The target was a surface-adhesin E family protein from Luteimonas.

Target sequence: MTRLPPLLASLALLVTVAHTAQAARWLHVATTPGETVVEIDADAISGSGEQVQVWVRYLFGPDAGRVVAGQVAHQAVTLTRVDCGTRSSGVLESGYHDASGRVLRRQAYDAPRMEPIRQGSTMEAVAEQVCG

Starting minibinder: MALTDRQWELFREVLEDFLDAGRTVSAEAILAEAQRRYPEEVGDVSREDFEATYIPLLIAANT

The two are predicted to dock like this:
Amino acid sequence: MTRLPPLLASLALLVTVAHTAQAARWLHVATTPGETVVEIDADAISGSGEQVQVWVRYLFGPDAGRVVAGQVAHQAVTLTRVDCGTRSSGVLESGYHDASGRVLRRQAYDAPRMEPIRQGSTMEAVAEQVCG
Amino acid sequence: MALTDRQWELFREVLEDFLDAGRTVSAEAILAEAQRRYPEEVGDVSREDFEATYIPLLIAANT
């Protein structure tokens, strides 16, 4: 039997894991004056009608410390709902990470606060990418 | 207890002020300053209630 060894099966498993959740290809959509880089997973936009969901990554700039769970967060990844009709957005899920990528806090929200998207904001840049 | 839209906006204002000034933000610091500025509007907001609000507020204020 010249079938590939279990090692290749393990590699296939790793590739599958890389494609499922956290292996997003991040598209840059904005950089703030404080040098926070804002990106989306443009390949994983979901939803129907005027409501869409998109993963957003915030690579926080050095302008200010942001303490989460007693430590400085260096990035956040959110599942963000954008209502393209009302031009509002809210967070369905968030994860905050330290400089080494360790999770500081994760939280999901059953009923997110939807807020109007401010003109000139990074969320306006996100909405331009995800609202057709 | 969920914050009113007015209370949310006041906390967001304070958090945005900290970020614009390059000041480190934390739930404790933002709550204390908001209660100093707006004691009638947010003076009775507990630390526990605000902790639940602080996390999504950090995202909203990064605009």

All structures and outcomes here were predicted by computation and judged at the binding interface, not measured.

## Mutant 1: Glu9Trp

Glu9Trp, in the binder's first helix, was predicted to be very harmful. Glutamate had formed a salt bridge with target Arg118, whereas tryptophan only grazed target Glu115. Trading a charge pair for a poorly seated ring probably cost binding, and the starting design remained the running best.

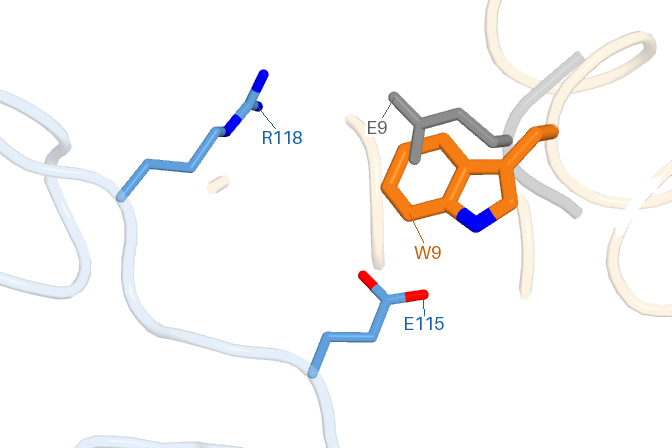
Glu9Trp near target Glu115 and Arg118, with the old side chain gray, the new one orange and target residues blue. The close-ups each come from a single predicted structure, whose polar contacts are dashed; a bond that most other predictions lack is treated as absent in the text.

## Mutant 2: Leu3Glu

With Leu3Glu, the design was expected to be a much weaker binder. Leu3, in the opening loop, had hydrogen-bonded to target Arg113 through its backbone. Glutamate could in principle do the same, so that contact did not explain why the mutant lacked a reliable bound structure.

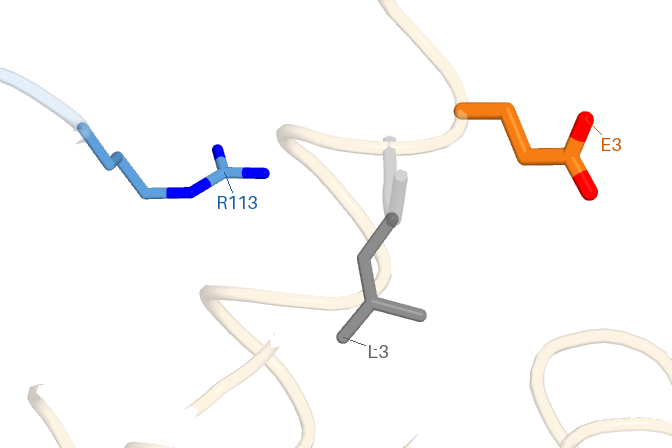
Leu3Glu, superimposed on the earlier pose, beside target Arg113.

## Mutant 3: Arg12Met and Thr24Asn

Together, Arg12Met and Thr24Asn were predicted to be very harmful. Arg12, in the first helix, had paired with target Glu115, while loop residue Thr24 had rested against target Gly65. Methionine cannot form that salt bridge, but the mutant could not be placed with confidence and neither mutation was tested alone.

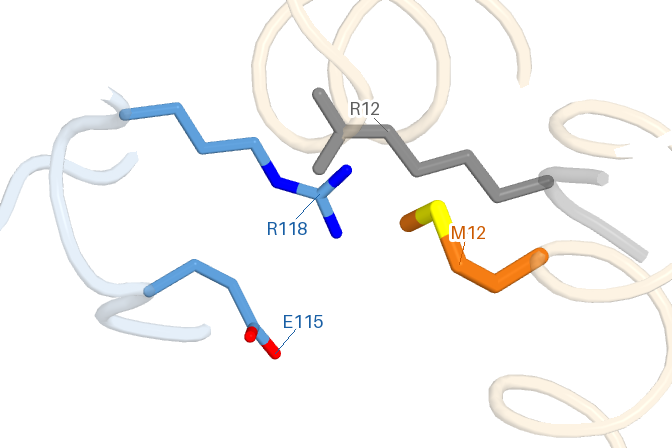
Arg12Met with target Glu115 and Arg118.

## Mutant 4: Ala2Lys

Ala2Lys was expected to give a much weaker binder. Neither residue made steady contact with the target from this loop position. The salt bridge from binder Glu9 to target Arg118 disappeared, although the contacts did not reveal why.

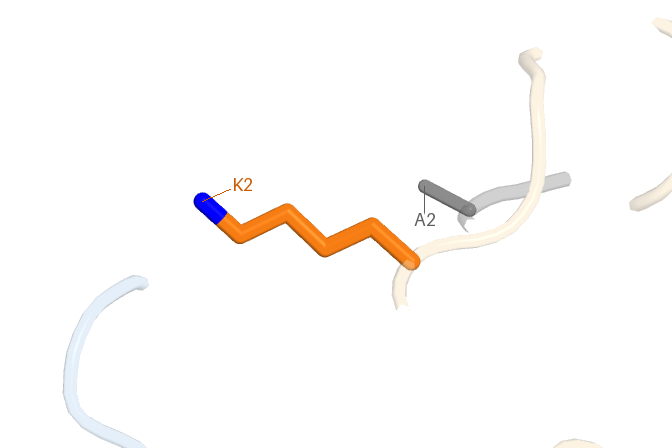
Ala2Lys, with no target residue close enough to draw.

## Mutant 5: Asp5Asn

Asp5Asn, in the first helix, was predicted to be very harmful. The salt bridge to target Arg113 became a hydrogen bond. Because asparagine keeps nearly the same shape but drops the charge, the result suggested that the negative charge itself mattered.

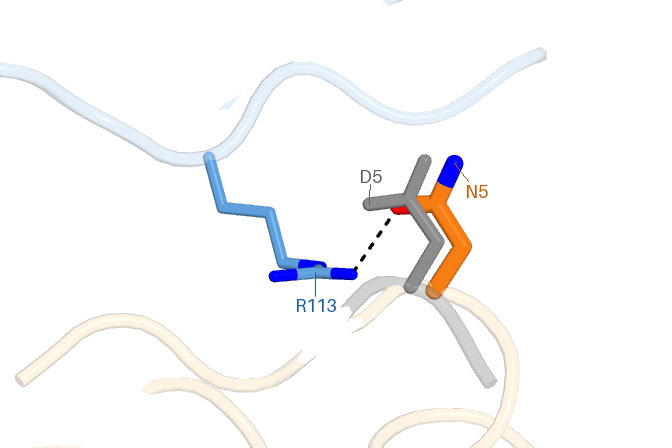
Asp5Asn beside target Arg113.

## Mutant 6: Pro56Thr

Pro56Thr, in the third helix, was predicted to be helpful and became the running best. Proline had packed against target Tyr109, and threonine hydrogen-bonded to it instead. A small side chain with a hydroxyl group appeared to suit this tyrosine, outweighing a lost contact between binder Thr63 and target Ser121.

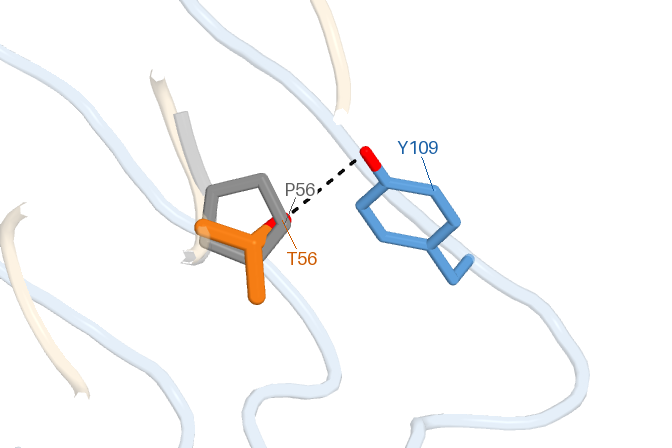
Pro56Thr beside target Tyr109.

## Mutant 7: Glu51Trp and Ile59Met

Adding Glu51Trp and Ile59Met to the third helix was expected to yield a much weaker binder. Glu51 had formed a salt bridge with target Arg105, and Ile59 had nestled among target Tyr58, Thr78, Val91 and Tyr96. No dependable complex emerged, and either the lost charge or the altered packing could have been responsible.

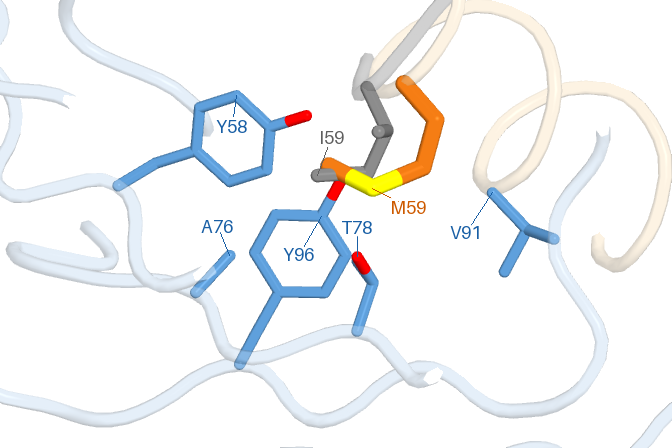
Ile59Met among target Tyr58, Ala76, Thr78, Val91 and Tyr96.

## Mutant 8: Arg12Tyr and Ala52Lys

The combination of Arg12Tyr and Ala52Lys was predicted to be very harmful. Tyr12 hydrogen-bonded to target Arg118 but gave up the salt bridge to target Glu115. In the third helix, Ala52's backbone hydrogen bond to target Tyr109 gave way to lysine packing against target Gln107 and Tyr109. The new contacts apparently failed to repay the old, though the mutations' effects could not be separated.

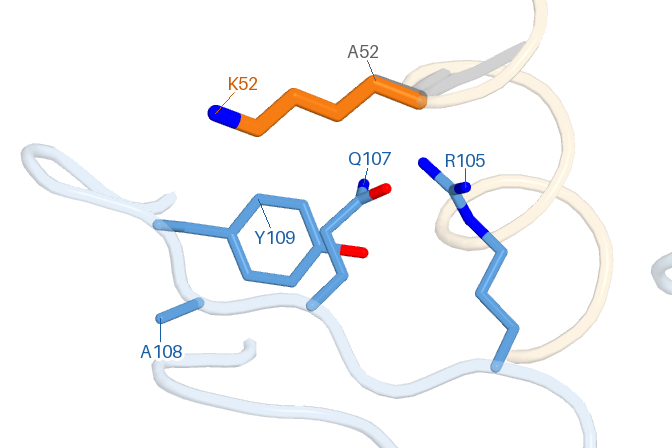
Ala52Lys near target Arg105, Gln107 and Tyr109.

## Mutant 9: Val25Asn and Leu58Ile

The mutant carrying Val25Asn and Leu58Ile was expected to be a much weaker binder. Loop residue Val25 had made backbone hydrogen bonds with target Gly65 and Val67. Both it and Leu58, in the third helix, had leaned on target Arg66. A polar residue at 25 or different branching at 58 may have disturbed this fit, but the binding position was too uncertain to tell.

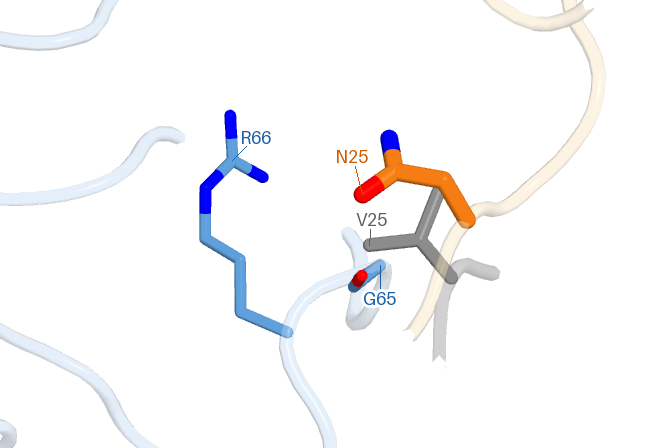
Val25Asn beside target Gly65 and Arg66.

## Mutant 10: Ile55Leu and Ile59Pro

Ile55Leu with Ile59Pro, both in the third helix, was predicted to be helpful, and this mutant became the running best. Leu55 kept isoleucine's contacts with target Val68, Tyr96 and Arg105 and also reached Gln107. Pro59 stayed against target Tyr58 and Tyr96 but exchanged Thr78 and Val91 for Phe60 and Ala76. The pair probably fitted this largely nonpolar surface better, although neither could be credited alone. The gain came despite binder Leu3 and Trp8 losing their hydrogen bonds to the target.

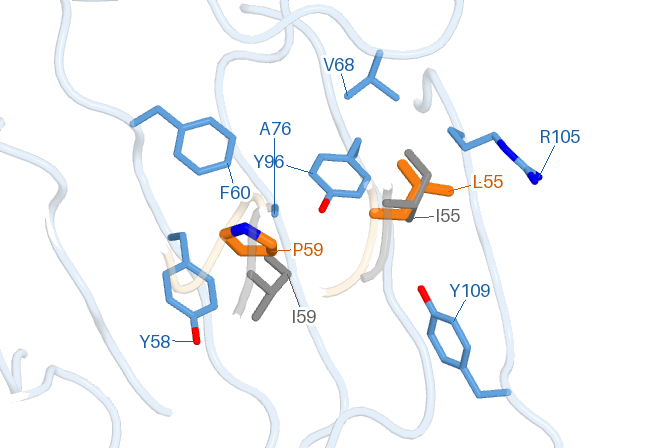
Ile55Leu and Ile59Pro with target Tyr58, Phe60, Val68, Ala76, Tyr96 and Arg105.

## Mutant 11: Arg23Ala and Pro59Met

Arg23Ala plus Pro59Met was predicted to be very harmful. Loop position 23 only brushed target Ala64 and Gly65, before and after. Met59 touched target Thr78 in place of Phe60, and binder Glu51 lost its salt bridge to target Arg105. The longer side chain may have displaced the helix, but a role for Arg23Ala could not be excluded.

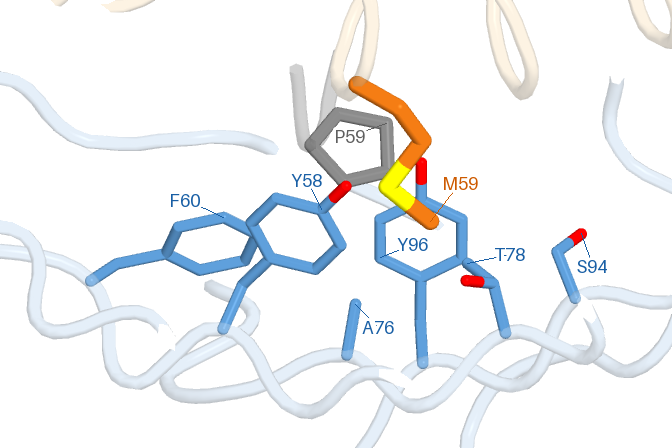
Pro59Met among target Tyr58, Phe60, Ala76, Thr78 and Tyr96.

## Mutant 12: Ser26Met and Leu55Ser

A much weaker binder was expected from Ser26Met with Leu55Ser. Loop residue Ser26 had lain against target Val67, and Leu55 had filled the space among target Val68, Tyr96, Arg105 and Gln107. The mutant had no trustworthy pose. Serine would leave much of that space empty, while methionine might crowd the loop.

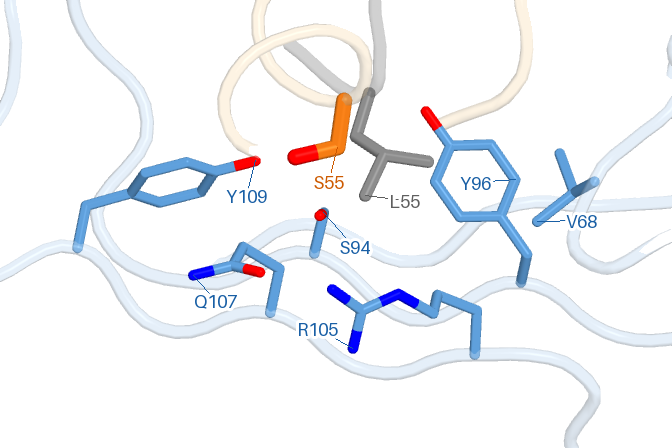
Leu55Ser, superimposed on the earlier pose, among target Val68, Tyr96, Arg105 and Gln107.

## Mutant 13: Val25Ile

Val25Ile was predicted to be harmless, leaving the running best unchanged. Isoleucine preserved the backbone hydrogen bonds to target Gly65 and Val67 but no longer packed against Arg66. The backbone pairing therefore seemed more important than that side-chain contact.

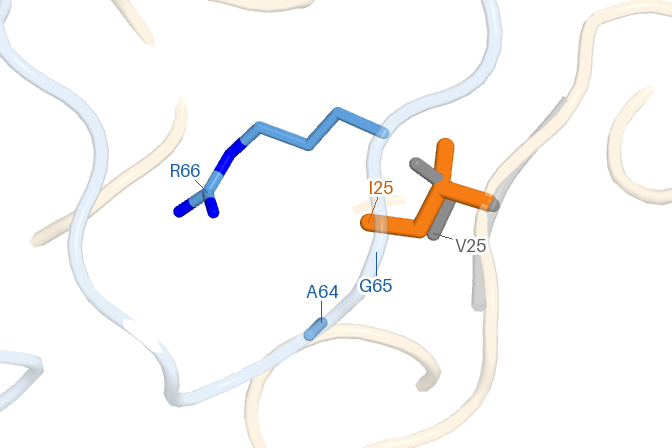
Val25Ile beside target Ala64, Gly65 and Arg66.

## Mutant 14: Ala52Ile and Pro59Ile

Ala52Ile and Pro59Ile together were predicted to be very harmful. Ala52 had only skimmed target Tyr109, Pro59 had sat among the target's aromatic rings, and the mutant could not be docked reliably. Since earlier designs had accommodated Ile59, suspicion fell on the added bulk at 52, although Ile59 might also have fitted poorly alongside binder Leu55.

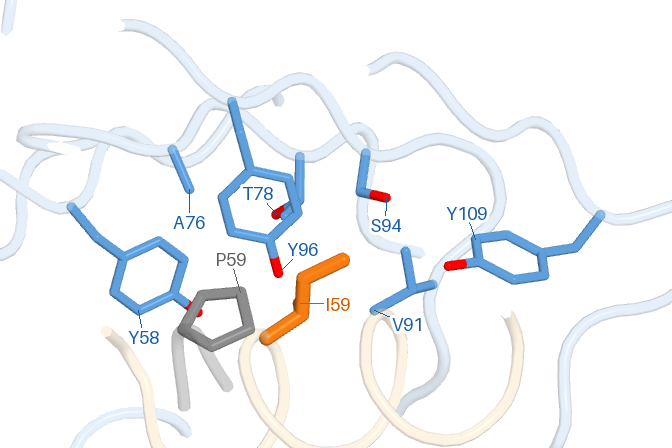
Pro59Ile, superimposed on the earlier pose, near target Tyr58, Thr78, Val91 and Tyr96.

## Mutant 15: Glu16Gln

Glu16Gln, in the first helix, was expected to be neither a stronger nor a weaker binder, and was not kept. Glutamine lost the salt bridge to target Arg118, but binder Glu9 took up that pairing, which may have compensated.

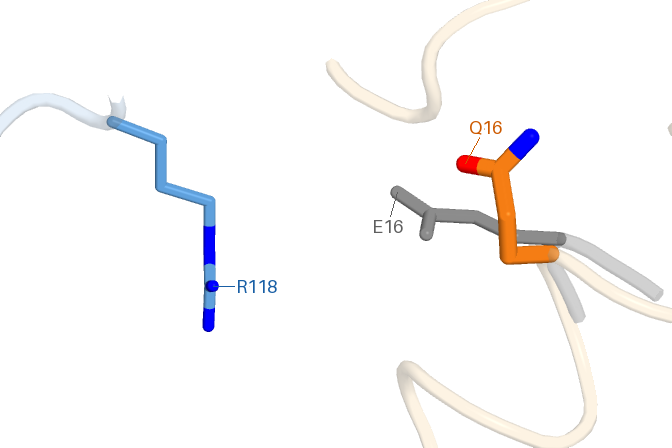
Glu16Gln near target Arg118.

## Mutant 16: Trp8Tyr

Trp8Tyr, also in the first helix, was predicted to be harmless but was not carried forward. Tyrosine retained the packing against target Arg113 and added packing and a hydrogen bond with Glu115. The binder shifted, however, and lost contacts including Glu16's salt bridge to target Arg118, so gains and losses seemed to cancel.

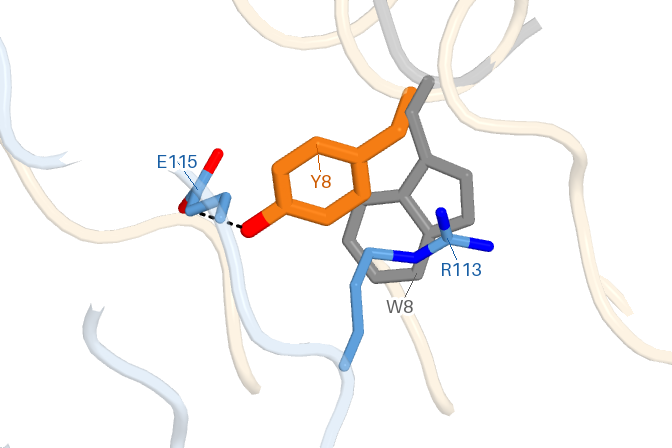
Trp8Tyr with target Arg113 and Glu115.

## Mutant 17: Thr24Ser

The loop mutation Thr24Ser was likewise predicted to be harmless, and the running best stood. Serine still rested against target Gly65 and added a hydrogen bond to its backbone. Either small hydroxyl side chain appeared adequate.

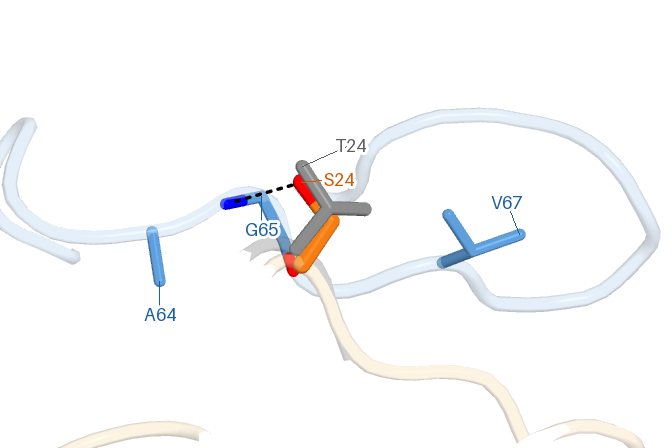
Thr24Ser beside target Ala64, Gly65 and Val67.

## Mutant 18: Tyr54Leu

Tyr54Leu, in the third helix, was expected to produce a much weaker binder. Tyrosine had hydrogen-bonded to the backbone of target Val67, whereas leucine, shorter and lacking a hydroxyl, made only glancing contact with target Tyr96. Binder Leu19 and Val25 also came off target Arg66, suggesting that the tyrosine had helped hold the binder against this loop.

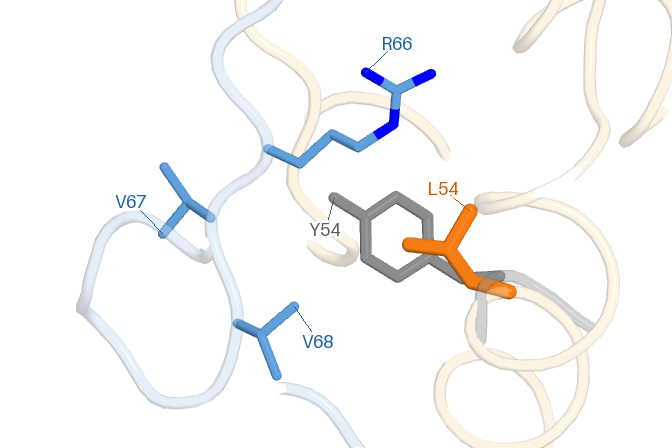
Tyr54Leu near target Arg66, Val67 and Val68.

## The final design

The overall best was mutant 10, carrying Ile55Leu, Pro56Thr and Ile59Pro. It had a confidently modelled interface and was expected to be a much stronger binder than the starting design.

Final sequence: MALTDRQWELFREVLEDFLDAGRTVSAEAILAEAQRRYPEEVGDVSREDFEATYLTLLPAANT

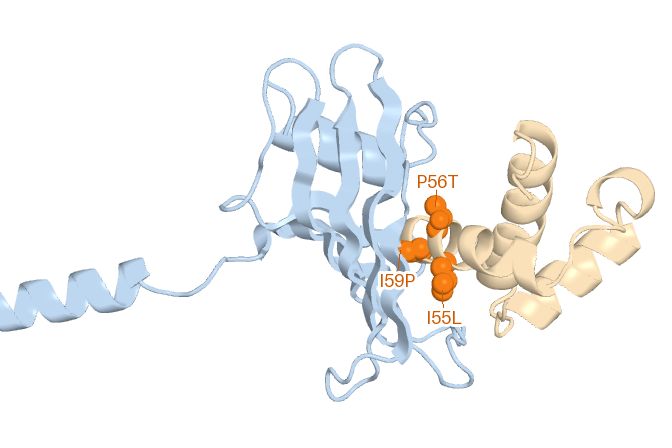
The final complex, with the target pale blue, the binder pale orange and the side chains that differ from the start as orange spheres.

The predictions favored a third helix fitted closely to the target's surface around Tyr96. Binder positions 55 and 58 carried leucine, position 56 a threonine that bonded to target Tyr109, and position 59 a compact proline against target Tyr58 and Phe60. At the target loop from Gly65 to Val67, they favored tyrosine at binder position 54, valine or isoleucine at 25 with its backbone pairing intact, and threonine or serine at 24.

They also favored complementary charges: binder Asp5 against target Arg113, an acidic residue within reach of target Arg118, and probably binder Arg12 and Glu51 against target Glu115 and Arg105. Either tryptophan or tyrosine served at binder position 8.

The changes to avoid were neutralizing Asp5, putting tryptophan at 9 or leucine at 54, and, for unclear reasons, placing lysine at 2 or glutamate at 3. Bulk at 52, serine at 55 and methionine at 59 also fared badly in the predictions, though only ever in combination with other mutations.